# Editing a minibinder against an ArsR family regulator

The target was a DNA-binding transcriptional regulator of the ArsR family, from Actinomycetes: MLDILHALADPTRMTIVRTLRADLARACGTFPVDVAPSTLTHHFRVLREAGVIHQREDGNRRWTTLRVEDLDARFPSLLDAIINAYDHQITPATASTERAEIA

The starting design was a minibinder of 82 residues: SPPPPSEETLRYAVRSLRRRGRRRRLRLERDEHGYPRVAIELEDGREQYIQLYVPERQAIRAYRIVRRLLEEEEAAAEAAAQ

Computed backbone of the complex, before any changes:
């Protein structure tokens, strides 16, 4: 559990995970994040090693999926609770604050 | 041009639906940039996507694979209940 909490304690990693709540699979390099490629590789490694995401090499692309089935089986509702609390913190009355969280 | 996602990649994506909700409708559509994606509407109204990043012909093939995989997952779940 602590590895998951640590993996989610970053705004870039939260953006990646929030994207994967709507996108069942997403190619690396297409996430809406503004960080250097080496920094992004590090973020994916942290999420993967904590068991939050799964990545699959497929052609010249790396596809990323959320490990929802495993996470929910081990920790029911934990991921949703963390994301919902994070969303509540950053979008109080206005829907325009998502750009501000990317820093 | 890059290849379409493999069937195994699509299977990984489809499996996550078991914990997200039951599907109501499946579509092939274009995103805001004109790229094809598979759109899966859940019964609670949430939309789920598989972004394909391939030409339309390849996207149609991927859509048909996703449809088949969803039907297989539903059949497997029914068989396991016996």
């Amino acid at each position: 559990m602590l590895d998951i909490l640590h993996a989610l304690a970053d705004p870039t990693r939260m953006t990646i995970v929030r994207t994967l709540r709507a996108d069942l699979a997403r190619a690396c390099g297409t996430f809406p994040v503004d960080v250097a490629p080496s920094t992004l590789t590090h973020h994916f490694r942290v999420l993967r090693e904590a068991g939050v995401i799964h990545q699959r090499e497929d052609g010249n692309r790396r596809w990323t999926t959320l490990r929802v089935e495993d996470l929910d089986a081990r920790f029911p509702s934990l991921l949703d609770a963390i994301i919902n609390a994070y969303d509540h913190q950053i979008t109080p009355a206005t829907a325009s604050t998502e750009r501000a969280e990317i820093a | 041009s890059p290849p379409p996602p493999s069937e195994e990649t699509l299977r990984y994506a489809v499996r996550s639906l078991r914990r997200r909700g039951r599907r109501r409708r499946l579509r092939l559509e274009r995103d805001e940039h004109g790229y094809p994606r598979v759109a899966i509407e859940l019964e609670d109204g949430r939309e789920q996507y598989i972004q394909l990043y391939v030409p339309e012909r390849q996207a149609i093939r991927a859509y048909r694979i996703v449809r088949r995989l969803l039907e297989e997952e539903e059949a497997a779940a029914e068989a396991a209940a016996q």

The site on the target included a stretch from Arg21 to Thr30, containing the hydrophobic loop residue Leu24, and strands bearing His54, Arg56, Asp58, Arg61 and Trp63. A nearby target helix presented Val68 and Glu69. The binder met this surface with its N-terminal loop, its first helix, its third strand and the loop after that strand.

All structures and binding effects described here were computed, and none was measured. Each variant was made from the best design so far, called the template, and compared with it.

1. Computationally, the binder carrying Glu8Arg bound far less well than the template. In the binder's first helix, Glu8 had rested against target Arg56, and with arginine there the binder could not be placed reliably. Replacing an acid with a base beside a positive target residue may have caused repulsion. Glu8 was kept.

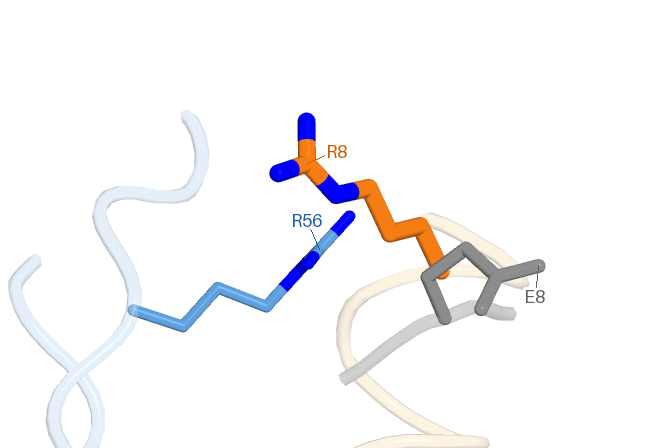
Glu8Arg near target Arg56, with the variant laid onto the template's pose, the old side chain in gray, the new one in orange and the target in blue. Only one of the repeated predictions is pictured each time, with dashes for its possible hydrogen bonds; the text follows the consensus of the predictions, so the two can differ.

2. The Ser16Arg variant was predicted to bind much less strongly than the template. Ser16, also in the first helix, had only grazed target Leu24. The variant gave no trustworthy pose to inspect, but a long, charged side chain plausibly suited this hydrophobic neighbor poorly. The edit was dropped.

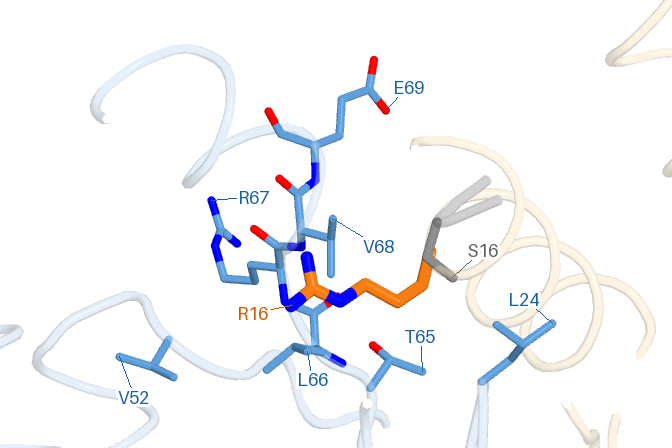
Ser16Arg laid onto the template's pose, near target Leu24, Thr65, Leu66 and Val68.

3. The modelled complex with the binder bearing Pro3Asn was likely tighter than with the template. Pro3, in the N-terminal loop, had brushed target Gly59 and Arg61, whereas Asn3 made a backbone hydrogen bond to Arg61. Removing proline's ring frees the backbone, which may have allowed that bond. Elsewhere, binder Tyr12 gained contact with target Arg56, while binder Pro2 left Arg61 and binder Arg19 left Val68 and Glu69. This variant became the template.

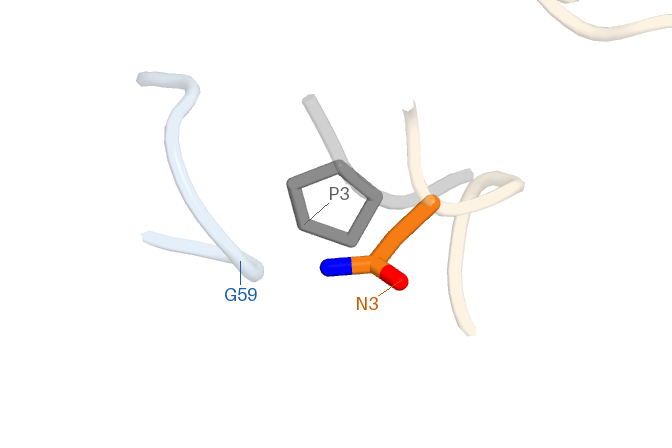
Pro3Asn beside target Gly59.

4. With Ala13Tyr, the binder underperformed the template by a wide margin in the predictions. Ala13, in the first helix, had sat against target Leu24, and no dependable binding arrangement emerged with tyrosine. The interface as it then stood may have been unable to accommodate the ring. The template was unchanged.

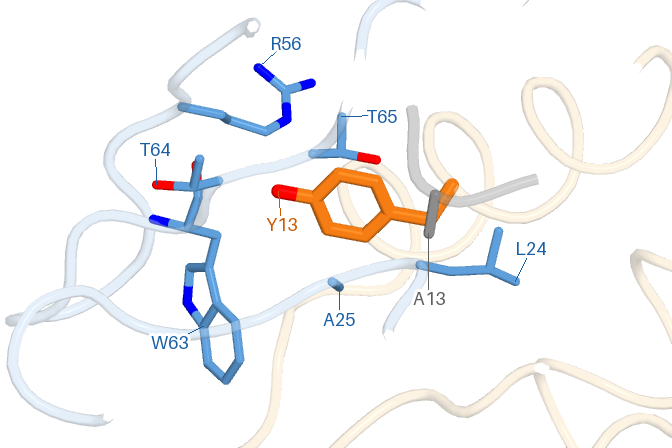
Ala13Tyr among target Leu24, Ala25, Trp63 and Thr65.

5. For Glu47Lys, the computed verdict was an equivalent binder. Glu47, in the third strand, had no lasting contact with the target, and lysine only skimmed target Ala22. Other contacts rearranged, including a new salt bridge from binder Arg18 to target Glu69, without a net gain. The position was probably too peripheral for its charge to matter much, and the edit was not kept.

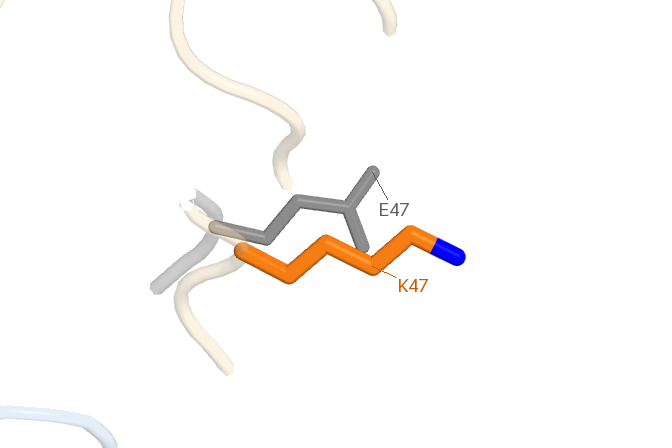
Glu47Lys, with no target residue near enough to be drawn.

6. Predicted binding by the Tyr53Trp variant trailed that of the template. Tyr53, in the loop after the third strand, had touched target Ala27, Thr30, Arg61 and Trp63, and its backbone had hydrogen-bonded to Arg61. Tryptophan lost both that bond and the Ala27 contact. The bulkier ring may have pushed the backbone out of position, and the edit was discarded.

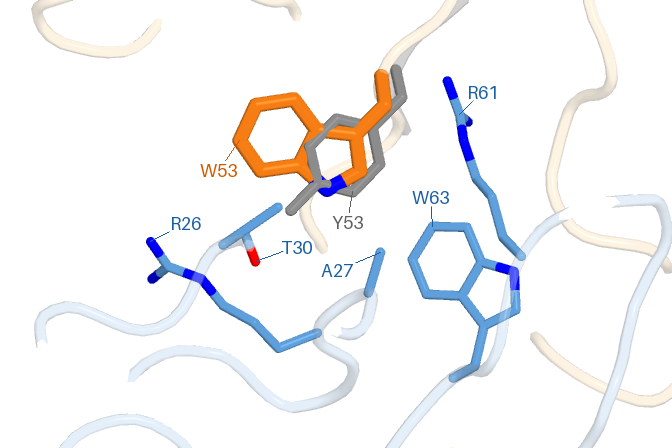
Tyr53Trp with target Ala27, Thr30, Arg61 and Trp63.

7. Computationally, the binder carrying Ser16Leu, Gln48Met and Tyr53Gly bound better than the template. In the first helix, Ser16 had by now been hydrogen-bonding to the backbone of target Leu24 and touching Leu66; leucine instead lay against Leu24 and Thr65. In the third strand, Gln48 had touched Leu24 and bonded to the backbone of target Arg21; methionine gave up that bond and spread over Ala22, Asp23 and Leu24. Gly53 lost the tyrosine's packing but preserved the backbone bond to target Arg61.

The pose also shifted. Binder Asn3 gained a hydrogen bond to target Asn60, binder Glu8 and Thr9 lost contacts with Arg56, and binder Ala13 drew away from Leu24. More hydrophobic cover around Leu24 may have helped, although no single edit could be credited. All three were carried forward.

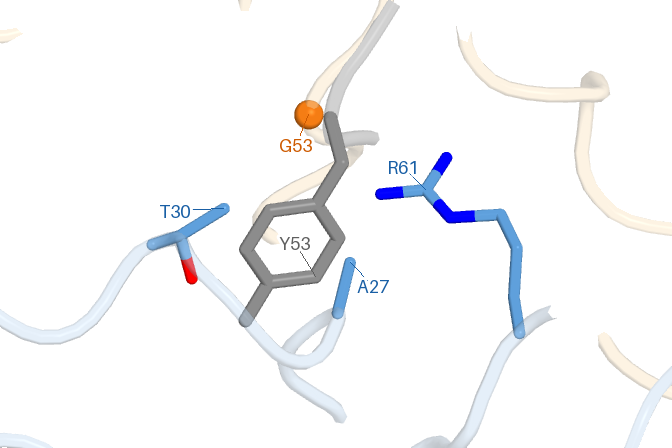
Tyr53Gly near target Ala27, Thr30 and Arg61, with the old binder laid onto the new pose.

8. In the model, the Val54Asp variant seemed to bind far less strongly than the template. Val54, a loop residue, had lightly touched target Arg61. An aspartate might have paired with that arginine, but it made no stable target contact. The pose moved, and binder Asn3 lost its bond to target Asn60. The new charge may have disturbed the loop without finding a partner, and Val54 stayed.

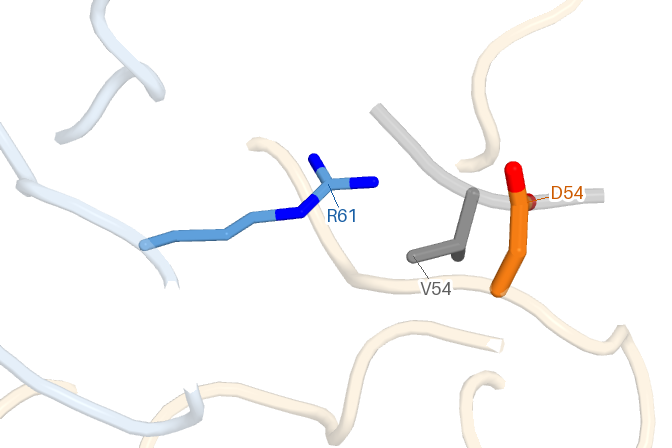
Val54Asp near target Arg61.

9. The complex with the binder bearing Gln51Phe was predicted to be much looser than with the template. Gln51, in the third strand, had formed backbone-to-backbone hydrogen bonds with target Ala25 and Ala27. Phenylalanine retained the contacts with target Arg26 and Thr30 but lost those bonds. This suggested that a side chain could spoil strand pairing even while its own packing survived. The edit was rejected.

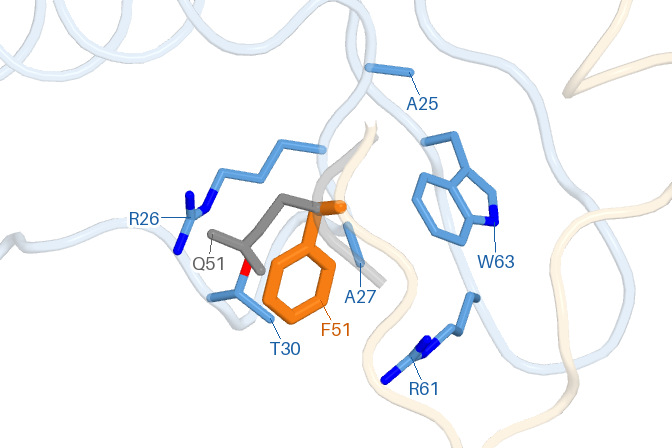
Gln51Phe with target Ala25, Arg26, Ala27 and Thr30.

10. With Tyr49His, the binder performed like the template in the predictions. This third-strand residue lost its packing against target Ala22 but still paired with the backbone of Ala22 and Leu24. The main chain apparently mattered more here than the choice of ring. Tyr49 remained in the template.

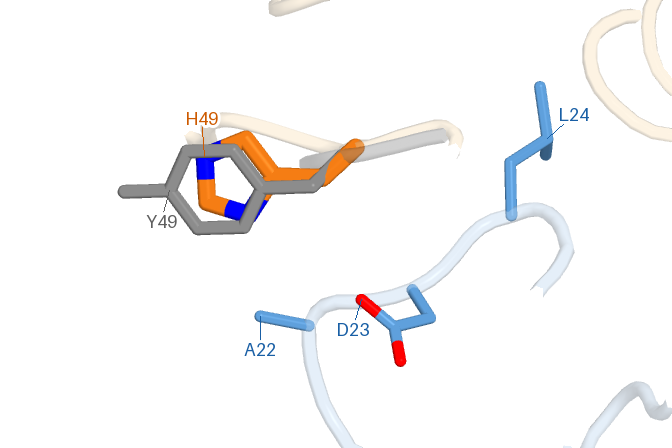
Tyr49His alongside target Ala22, Asp23 and Leu24.

11. For Leu52Arg, the computed verdict was a severely impaired binder. The backbone of loop residue Leu52 had hydrogen-bonded to target Arg61. Arginine instead formed a salt bridge with target Asp23 in a shifted pose, which also put it near the positive Arg26. The salt bridge probably could not repay the lost bond and the repulsion, and Leu52 was retained.

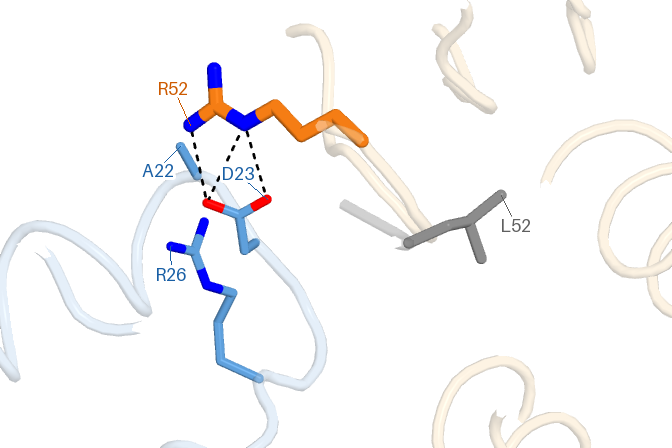
Leu52Arg near target Ala22, Asp23 and Arg26, with the old binder laid onto the new pose.

12. Ala13Tyr was tried on the current template, and its predicted binding far surpassed the template's. Ala13 had been only faintly in touch with target Leu24 and Ala25, whereas tyrosine nestled against Leu24, Ala25, Trp63 and Thr65. Binder Thr9 regained its hydrogen bond to target Arg56, and binder Arg20 bonded to the backbone of Leu66, although binder Met48 left Ala22 and Asp23.

The same edit had fared badly in variant 4. The two backgrounds differed only by the edits of variant 7, whose change of pose may have opened room for the ring. This variant became the template.

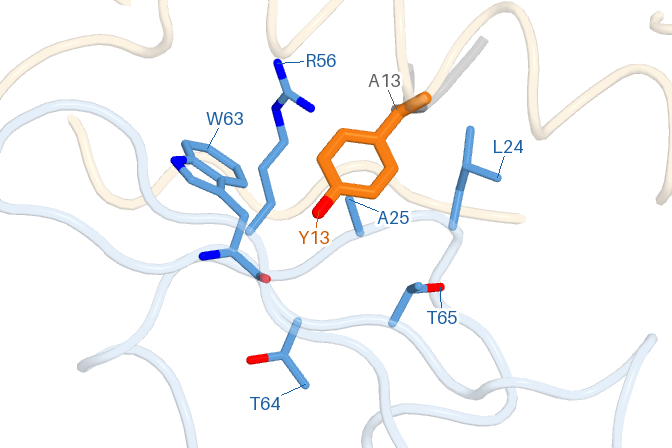
Ala13Tyr among target Leu24, Ala25, Trp63 and Thr65.

13. Computationally, the binder carrying Leu17Tyr bound much more weakly than the template. Both side chains reached target Leu24 from the first helix, so the contacts did not explain the loss. A larger ring with a polar tip may have fitted less well than leucine. The edit was dropped.

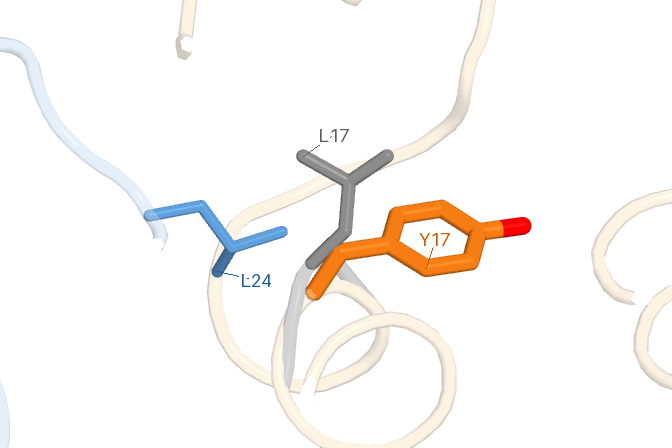
Leu17Tyr beside target Leu24.

14. The variant combining Tyr13Phe, Arg19Glu and Ile50Met was predicted to bind far less strongly than the template. In the first helix, Phe13 held on to target Ala25 and Trp63 but lost Leu24 and Thr65. Further along, Arg19 had lain against target Glu69, and glutamate there brought two negative charges together. In the third strand, Met50 touched target Leu24 as isoleucine had. Repulsion and reduced packing were both plausible causes, but their effects could not be separated. None of the edits was kept.

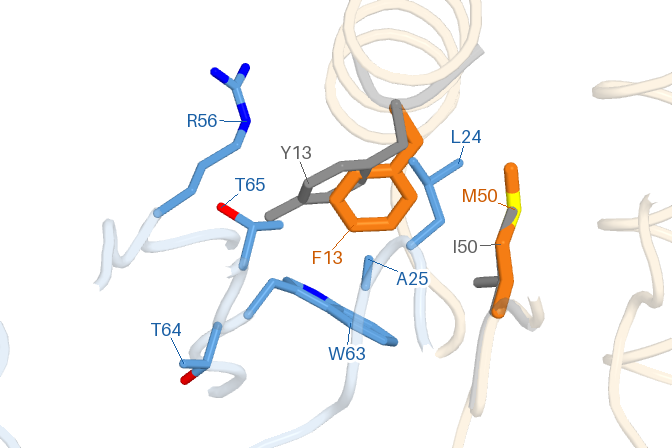
Tyr13Phe and Ile50Met with target Leu24, Ala25, Trp63 and Thr65.

15. The modelled complex with the binder bearing Gln51Trp was likely far looser than with the template. Tryptophan kept glutamine's contacts with target Arg26 and Thr30 and added Trp63, but lost the backbone pairing with Ala27. Binder Tyr49 also lost its pairing with target Ala25, and binder Tyr13 parted from Leu24. As with phenylalanine, an aromatic residue at this strand position seemed to cost backbone hydrogen bonds. Gln51 stayed.

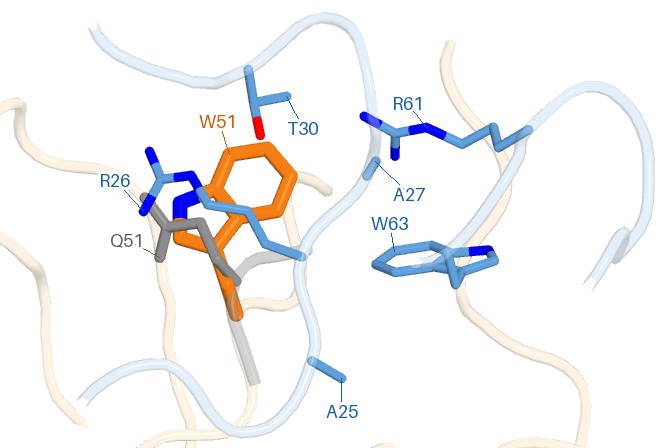
Gln51Trp with target Ala25, Arg26, Ala27, Thr30 and Trp63.

16. With Ile50Phe, the binder underperformed the template in the predictions. From the third strand, isoleucine had touched target Leu24, while phenylalanine reached both Leu24 and Ala25, and binder Tyr13 gained contact with target Arg56. These added contacts did not account for the decline, though the ring may have crowded a patch already covered by Tyr13. The edit was not adopted.

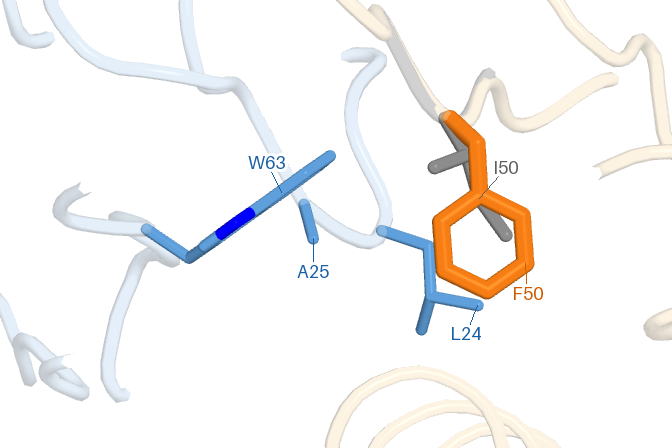
Ile50Phe near target Leu24, Ala25 and Trp63.

The best design overall was variant 12, which carried Pro3Asn, Ala13Tyr, Ser16Leu, Gln48Met and Tyr53Gly. It was predicted to bind far better than the starting design, and its interface was modelled with confidence.

Its sequence was: SPNPPSEETLRYYVRLLRRRGRRRRLRLERDEHGYPRVAIELEDGREMYIQLGVPERQAIRAYRIVRRLLEEEEAAAEAAAQ

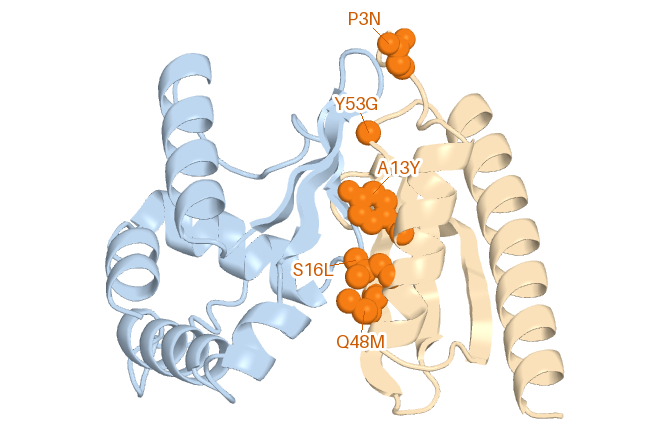
The whole final complex, with the target in pale blue, the binder in pale orange and the side chains that differ from the start as orange spheres.

Against this target, the predictions favored a close hydrophobic fit around Leu24, supplied by binder Tyr13, Leu16, Leu17 and Ile50. Tyrosine at position 13 spanned from that residue to target Trp63 and Thr65, but helped only once the edits at positions 16, 48 and 53 were present. Positions 17 and 50 did better with branched aliphatic side chains than with the aromatic rings tried.

They also favored intact backbone hydrogen bonds. Binder Tyr49 and Gln51 paired with target Ala22, Leu24, Ala25 and Ala27, while the backbones of binder Asn3, Leu52 and Gly53 held target Arg61. Position 49 tolerated histidine and position 53 could do without a side chain. The edits to avoid in this region were aromatic residues at 51, arginine at 52, tryptophan at 53 and aspartate at 54.

Around this core, the favored design used the small hydroxyl-bearing Ser6 and Thr9 to bond with target Asp58, and laid Tyr12 against target His54 and Arg56. It kept glutamate at position 8, where arginine was strongly disfavored, and presented Arg19 and Arg20 to target Glu69. Extra bulk or a new salt bridge did not improve predicted binding when it came at the expense of the backbone bonds.